Interviewer: The target is a bacterial protein of the Dopa 4,5-dioxygenase family.

Target sequence: MTIENYHAHIYYDDANRHIAEALREEIEQRFVMRMGRWREKPVGPHPQAMFQVAFENDVFARIVPWLLINRRGLDILIHPNTGSSLGDHTDHAIWLGNKLRLRLDELDNAS

Starting minibinder: GLSKKEIDRLKDIAMEMTLLQGMLTFLQQMIALYKRQLAAAGGKDKGIIKKLNAAIAQFNELKAEYEEYQAEFDAIVGAN

Predicted structure:
Amino acid sequence: MTIENYHAHIYYDDANRHIAEALREEIEQRFVMRMGRWREKPVGPHPQAMFQVAFENDVFARIVPWLLINRRGLDILIHPNTGSSLGDHTDHAIWLGNKLRLRLDELDNAS
Amino acid sequence: GLSKKEIDRLKDIAMEMTLLQGMLTFLQQMIALYKRQLAAAGGKDKGIIKKLNAAIAQFNELKAEYEEYQAEFDAIVGAN
């Protein structure tokens, strides 16, 4: 099993969208990454609005500590991409701030 | 030949389509789950019906977005 790259999902709501905008701009200025579009409402397993940042393995040691310190109270899911999407969002996940309830739990509990 | 700008746009499209594909797969699994729950409840549980209809609506919305990205991808590749 190898890690191809990482995704960070930065979650926000109407009250703190302006914080997410500032954070997104700083990420773009500071790091080599690929920025996803704004997802303005909950989609798929994600319980809140968010945007995604994709970054390579060699950025991990720089971007993750920076996000930890500079997230300004936003909750962030960071996960590898290994080819096992469910495992990557559950067992392999890093949460900065509050761990949000992804809708994936509904599928796991319905056995 | 694709330009550097076109290659970069294709990479953005591919990333968004990958995210959408994961969301669509998740929603298919949820729809299947809700259909089973609804059948077990005799077909009349209004709460389950509401969840099922919401999942189908989101699936259709995201599928349309996926298809828009696919069309853009194809147009960029086909112009070169």

Designer: All structures and outcomes here are computed predictions, not measurements.

Interviewer: How does Phe26Glu+Met30His, in the binder's first helix, fare?

Designer: It ranks far lower than the parent sequence. Phe26 rests against the target's Gly44, Pro45, Arg103, Leu104 and Leu107, and Met30 against its Glu106 and Leu107. The mutant has no reliable pose, probably because polar replacements suit this largely nonpolar patch poorly.

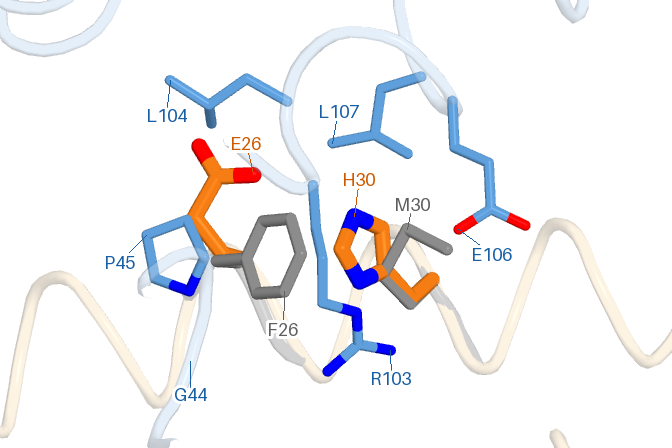
Phe26Glu+Met30His overlaid on the parent's pose, with old side chains gray, new ones orange and target residues, including Pro45 and Leu107, blue. Only one of the repeated predictions is pictured each time, with dashes for its possible hydrogen bonds; the discussion ignores those that don't recur across predictions.

Interviewer: What about Lys11Glu+Glu65Trp, one edit in each helix?

Designer: That also ranks far lower, and its placement is uncertain. Lys11 sits by the target's Arg34, where an acid ought to be welcome, so the likelier cost is losing Glu65's salt bridges to target Arg37 and Arg39.

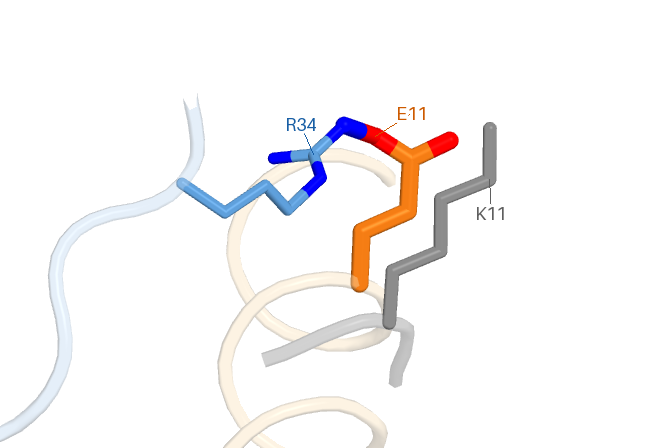
Lys11Glu beside target Arg34.

Interviewer: And Gln58Met+Tyr69Gln, in the second helix?

Designer: It ranks about level, so the parent sequence stays. Methionine trades Gln58's hydrogen bonds to the target backbone at Pro42 and Gly44 for packing against Gly44, Pro45 and Leu104. Gln69 hydrogen-bonds to target Arg37, which tyrosine only grazed. The binder shifts, its Asp12 gaining a salt bridge to Arg37 while its Asp8 loses target Arg34, so gains and losses may cancel.

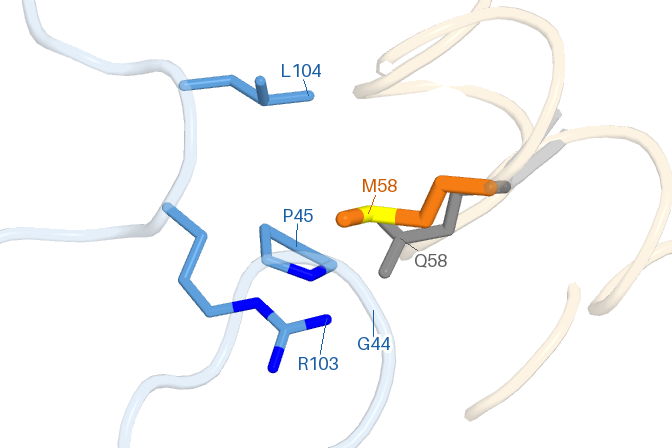
Gln58Met near target Gly44, Pro45 and Leu104, with the old binder overlaid on the new pose.

Interviewer: What does Asp8Glu+Asp12Asn do?

Designer: The mutant ranks lower, with no dependable pose. Both aspartates, early in the first helix, form salt bridges with target Arg34. Lengthening one and neutralizing the other may upset that pairing.

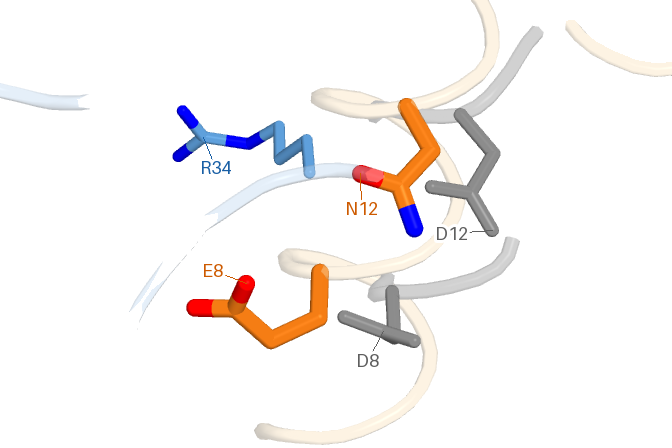
Asp8Glu+Asp12Asn around target Arg34.

Interviewer: How about Glu61Arg+Glu65Lys?

Designer: Far lower. In the parent sequence, Glu61 pairs with target Lys41, and Glu65 with target Arg37 and Arg39. The mutant cannot be placed reliably, but reversing both charges presumably turns attraction to this basic loop into repulsion.

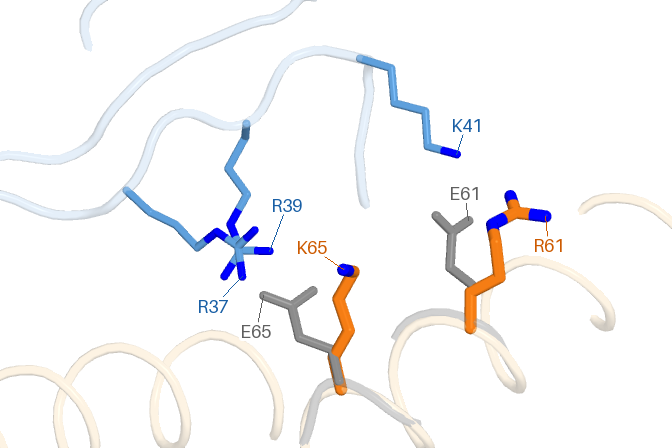
Glu61Arg+Glu65Lys overlaid on the parent's pose, by target Arg37, Arg39 and Lys41.

Interviewer: Where does Lys11Trp+Gln29Tyr land?

Designer: It ranks lower. Lys11 lies against target Arg34 and Gln29 against target Leu107. Bulky rings may fit poorly at either spot, though without a trustworthy pose the cause stays open.

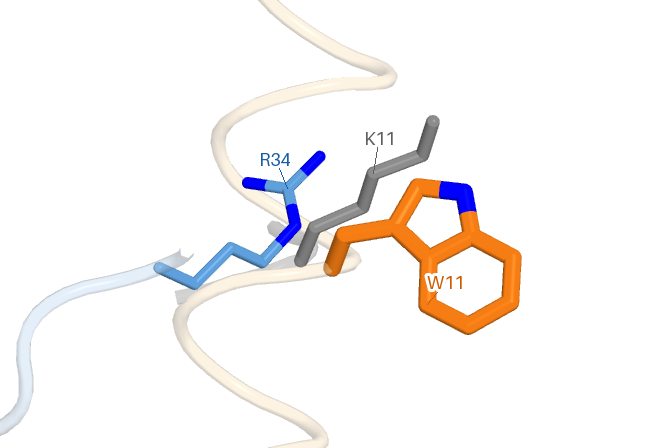
Lys11Trp next to target Arg34.

Interviewer: And Glu16Leu+Met30His?

Designer: This mutant falls far lower, its position unresolved. Glu16 hydrogen-bonds to the backbone of target Arg37 and forms a salt bridge with target Arg39, and leucine can do neither. Histidine may also disturb Met30's packing, so the blame could be shared.

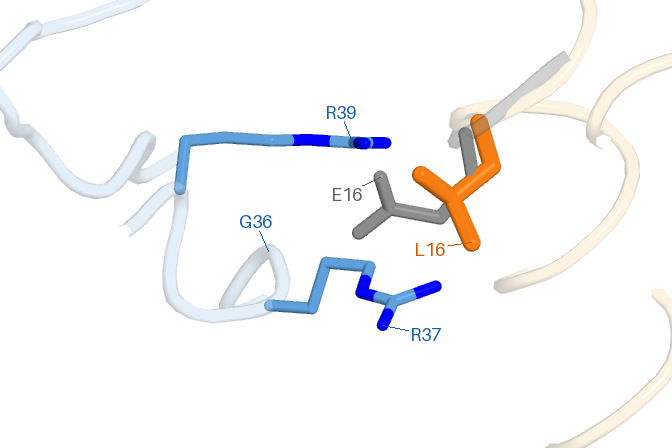
Glu16Leu overlaid on the parent's pose, near target Gly36, Arg37 and Arg39.

Interviewer: What happens with Gln58Asp+Tyr69Phe?

Designer: It ranks far lower, and no clear pose emerges. Aspartate is shorter than glutamine and cannot donate hydrogen bonds to the target backbone, nor offer the packing methionine did. That seems more consequential than removing a hydroxyl from Tyr69, which hardly reaches target Arg37.

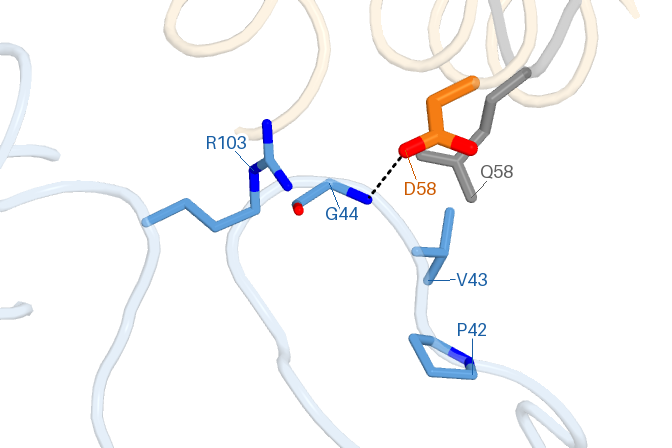
Gln58Asp beside target Pro42, Val43 and Gly44.

Interviewer: What of Leu33Arg+Arg36Met, late in the first helix?

Designer: The pair ranks lower. Leu33 touches target Ala110, while the binder's Arg36 has no lasting partner on the target. Putting a charge at a small nonpolar contact may be the cost, but the mutant's placement is too uncertain to tell.

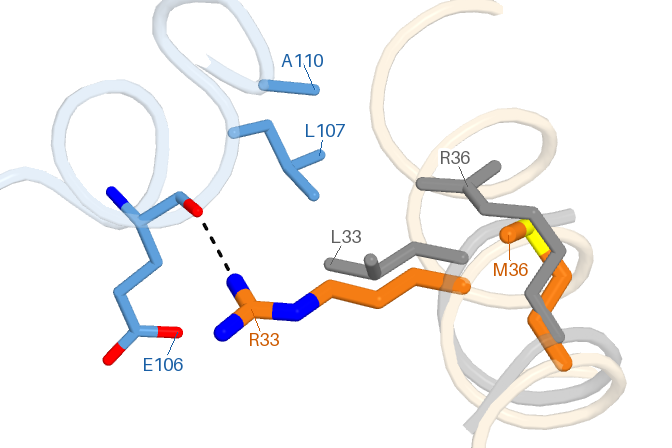
Leu33Arg+Arg36Met near target Glu106, Leu107 and Ala110.

Interviewer: And Asp8Ile+Leu33Phe?

Designer: That ranks far lower, without a settled pose. Isoleucine cannot keep Asp8's salt bridge to target Arg34, and phenylalanine may crowd target Ala110. Either could contribute.

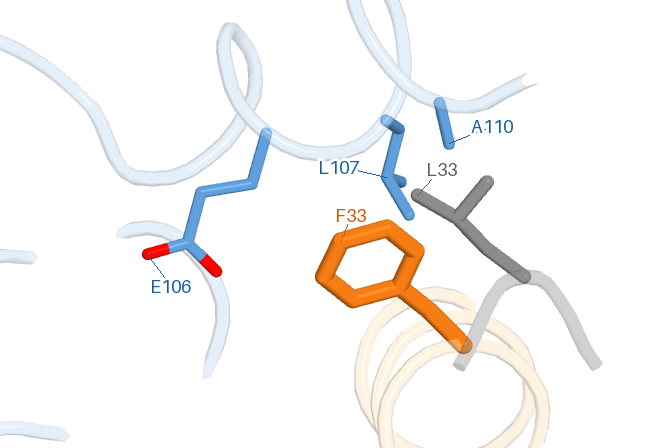
Leu33Phe by target Glu106, Leu107 and Ala110.

Interviewer: How does Met15Leu+Gln29Lys compare?

Designer: It ranks higher and becomes the parent sequence. Met15 leaned only on target Arg34, whereas Leu15 also reaches His7, Gln52 and Ala54 on the target's strands. The binder's Leu19 gains contacts with target Arg39 and Met50, and Lys29 touches target Leu107 as glutamine did. Branched leucine may seat the helix more snugly, although the two edits are not separated.

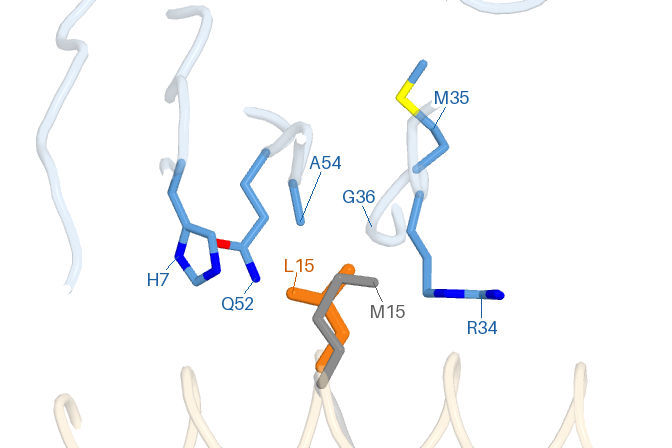
Met15Leu among target His7, Arg34, Gln52 and Ala54.

Interviewer: What about Phe26Leu+Met30Lys?

Designer: It ranks far lower than the new parent sequence and lacks a credible pose. Leucine is hydrophobic but may be too small to span target Pro45 and Leu107 as the ring does, while lysine brings a charge to the same patch.

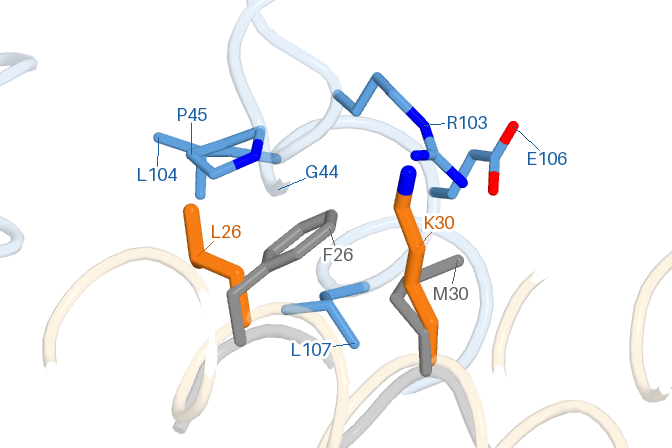
Phe26Leu+Met30Lys overlaid on the parent's pose, near target Pro45, Arg103 and Leu107.

Interviewer: And Leu19Phe+Met30Leu?

Designer: This mutant ranks higher, and both edits carry forward. Phe19 keeps target Arg39 and Met50, gives up Gln52, and adds Val43 and His46. The binder's Met23 exchanges target Gly44 for Pro45 and His46, and its Leu62 meets target Val43. Leu30 only brushes target Arg103 and Leu107, so fuller packing along the loop is a plausible explanation, though neither edit appears alone.

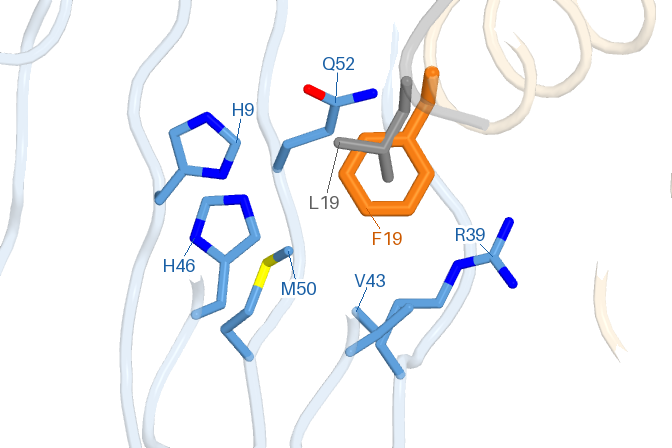
Leu19Phe among target Arg39, Val43, His46 and Met50.

Interviewer: Where does Phe19Tyr+Phe26Arg rank?

Designer: Far lower, with no reliable placement. Tyrosine adds a hydroxyl where Phe19 nestles against target Val43 and Met50, and arginine replaces the ring on target Pro45 with a charge near target Arg103. Both could spoil nonpolar packing.

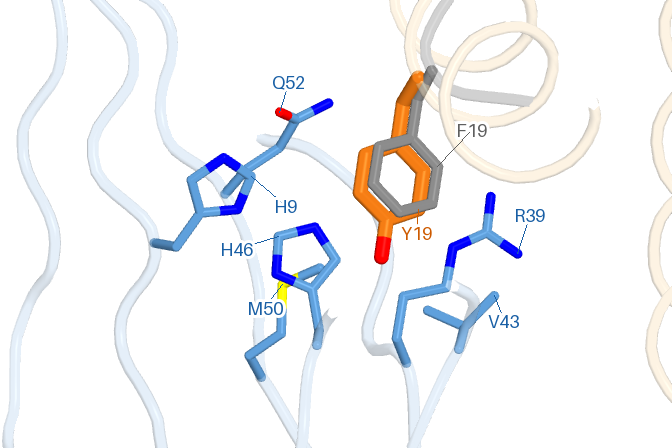
Phe19Tyr overlaid on the parent's pose, by target Val43, His46 and Met50.

Interviewer: What does Tyr34Leu+Ala39Glu do?

Designer: The ranking is essentially unchanged, and neither edit is kept. The binder's Tyr34, which hydrogen-bonded to target Glu106 at the start, now does so to target Arg103. Leucine loses that bond, suggesting it is dispensable. Binder position 39 makes no consistent contact either way.

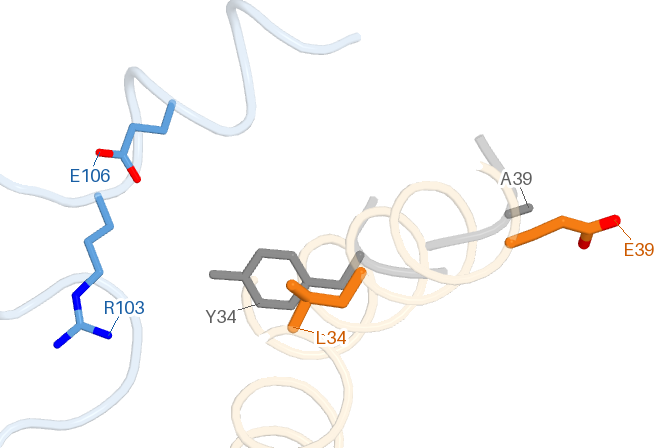
Tyr34Leu+Ala39Glu with target Arg103 and Glu106.

Interviewer: How about Asp8Tyr+Asp12Glu?

Designer: It comes out lower. Both salt bridges to target Arg34 disappear, as does the binder's Lys11 contact with it. Glu12 keeps its charge yet finds no steady partner, which suggests that geometry matters here too.

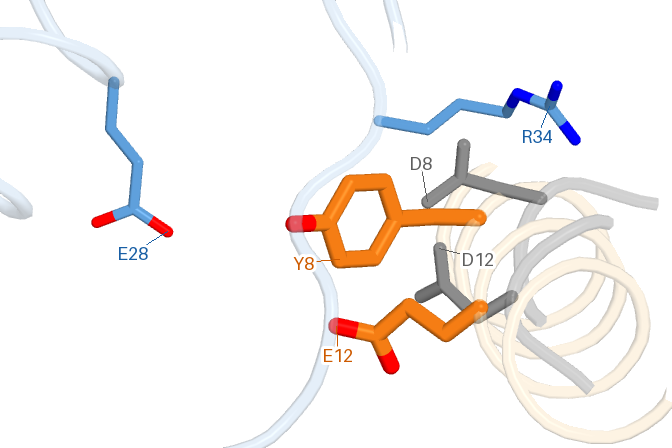
Asp8Tyr+Asp12Glu with target Glu28 and Arg34.

Interviewer: And Lys11Leu+Tyr34Arg?

Designer: It ranks about the same, so the parent sequence stands. Leu11 still lies against target Arg34, without lysine's like charge, and the binder's new arginine forms a salt bridge with target Glu106. Both look favorable, so the contacts don't explain the lack of gain.

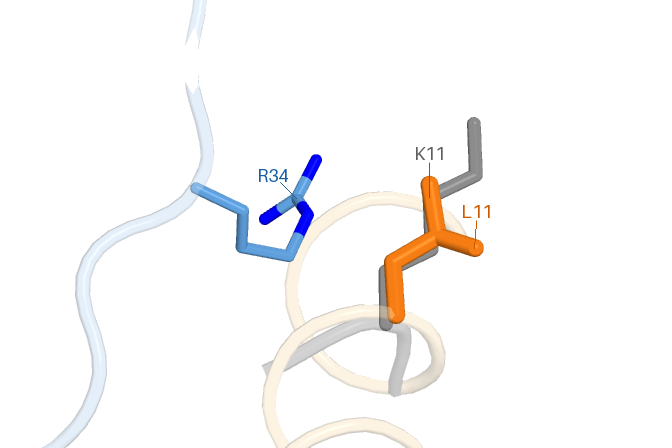
Lys11Leu beside target Arg34.

Interviewer: What happens with Lys11Gln+Phe26Ser?

Designer: The mutant ranks far lower. Ser26 retains only target Pro45, losing Gly44, Arg103 and Leu107. Gln11 adds a hydrogen bond to target Arg34, and the binder's Phe19 and Leu27 pick up target His9 and Gly44, respectively, but these apparently cannot make up for the missing ring.

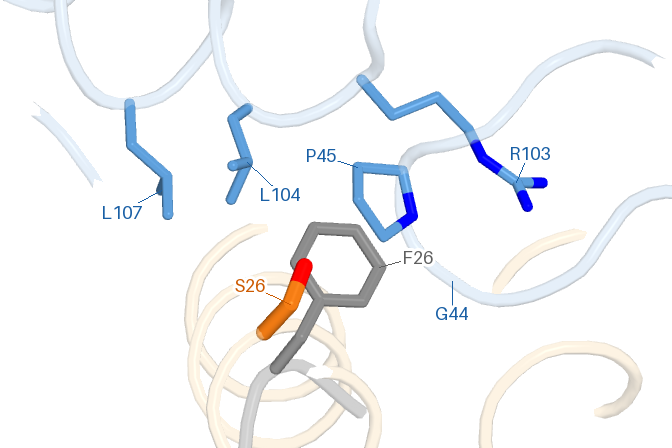
Phe26Ser near target Gly44, Pro45, Arg103 and Leu107.

Interviewer: Which design ranks highest overall?

Designer: The one carrying Met15Leu+Leu19Phe+Gln29Lys+Met30Leu. It ranks far higher than the start, and its interface is predicted with confidence.

Final sequence: GLSKKEIDRLKDIALEMTFLQGMLTFLQKLIALYKRQLAAAGGKDKGIIKKLNAAIAQFNELKAEYEEYQAEFDAIVGAN

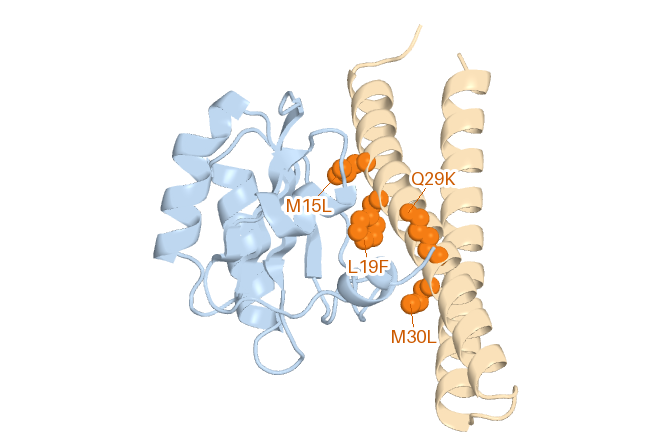
The final complex, with the target pale blue, the binder pale orange and side chains that differ from the start as orange spheres.

Interviewer: What does this target want from a binder?

Designer: The predictions favor a hydrophobic center flanked by acids, though paired edits leave each residue's role an inference. On the binder, that means leucine at 15 against the target's strand, phenylalanine at 19 and methionine at 23 along the target's Val43 to His46 loop, and phenylalanine at 26 between target Pro45 and Leu107.

For the target's basic residues, they favor short aspartates at binder positions 8 and 12 facing Arg34, and glutamates at 16, 61 and 65 facing Arg37, Arg39 and Lys41. Binder position 58 seems to need either hydrogen bonding or packing against the loop, while 34 and 39 look tolerant.

The predictions argue against shrinking or charging the binder's Phe26, removing or reversing those acids, and putting aspartate at 58. Mutants with histidine or lysine at 30, or larger side chains at 33, also rank lower.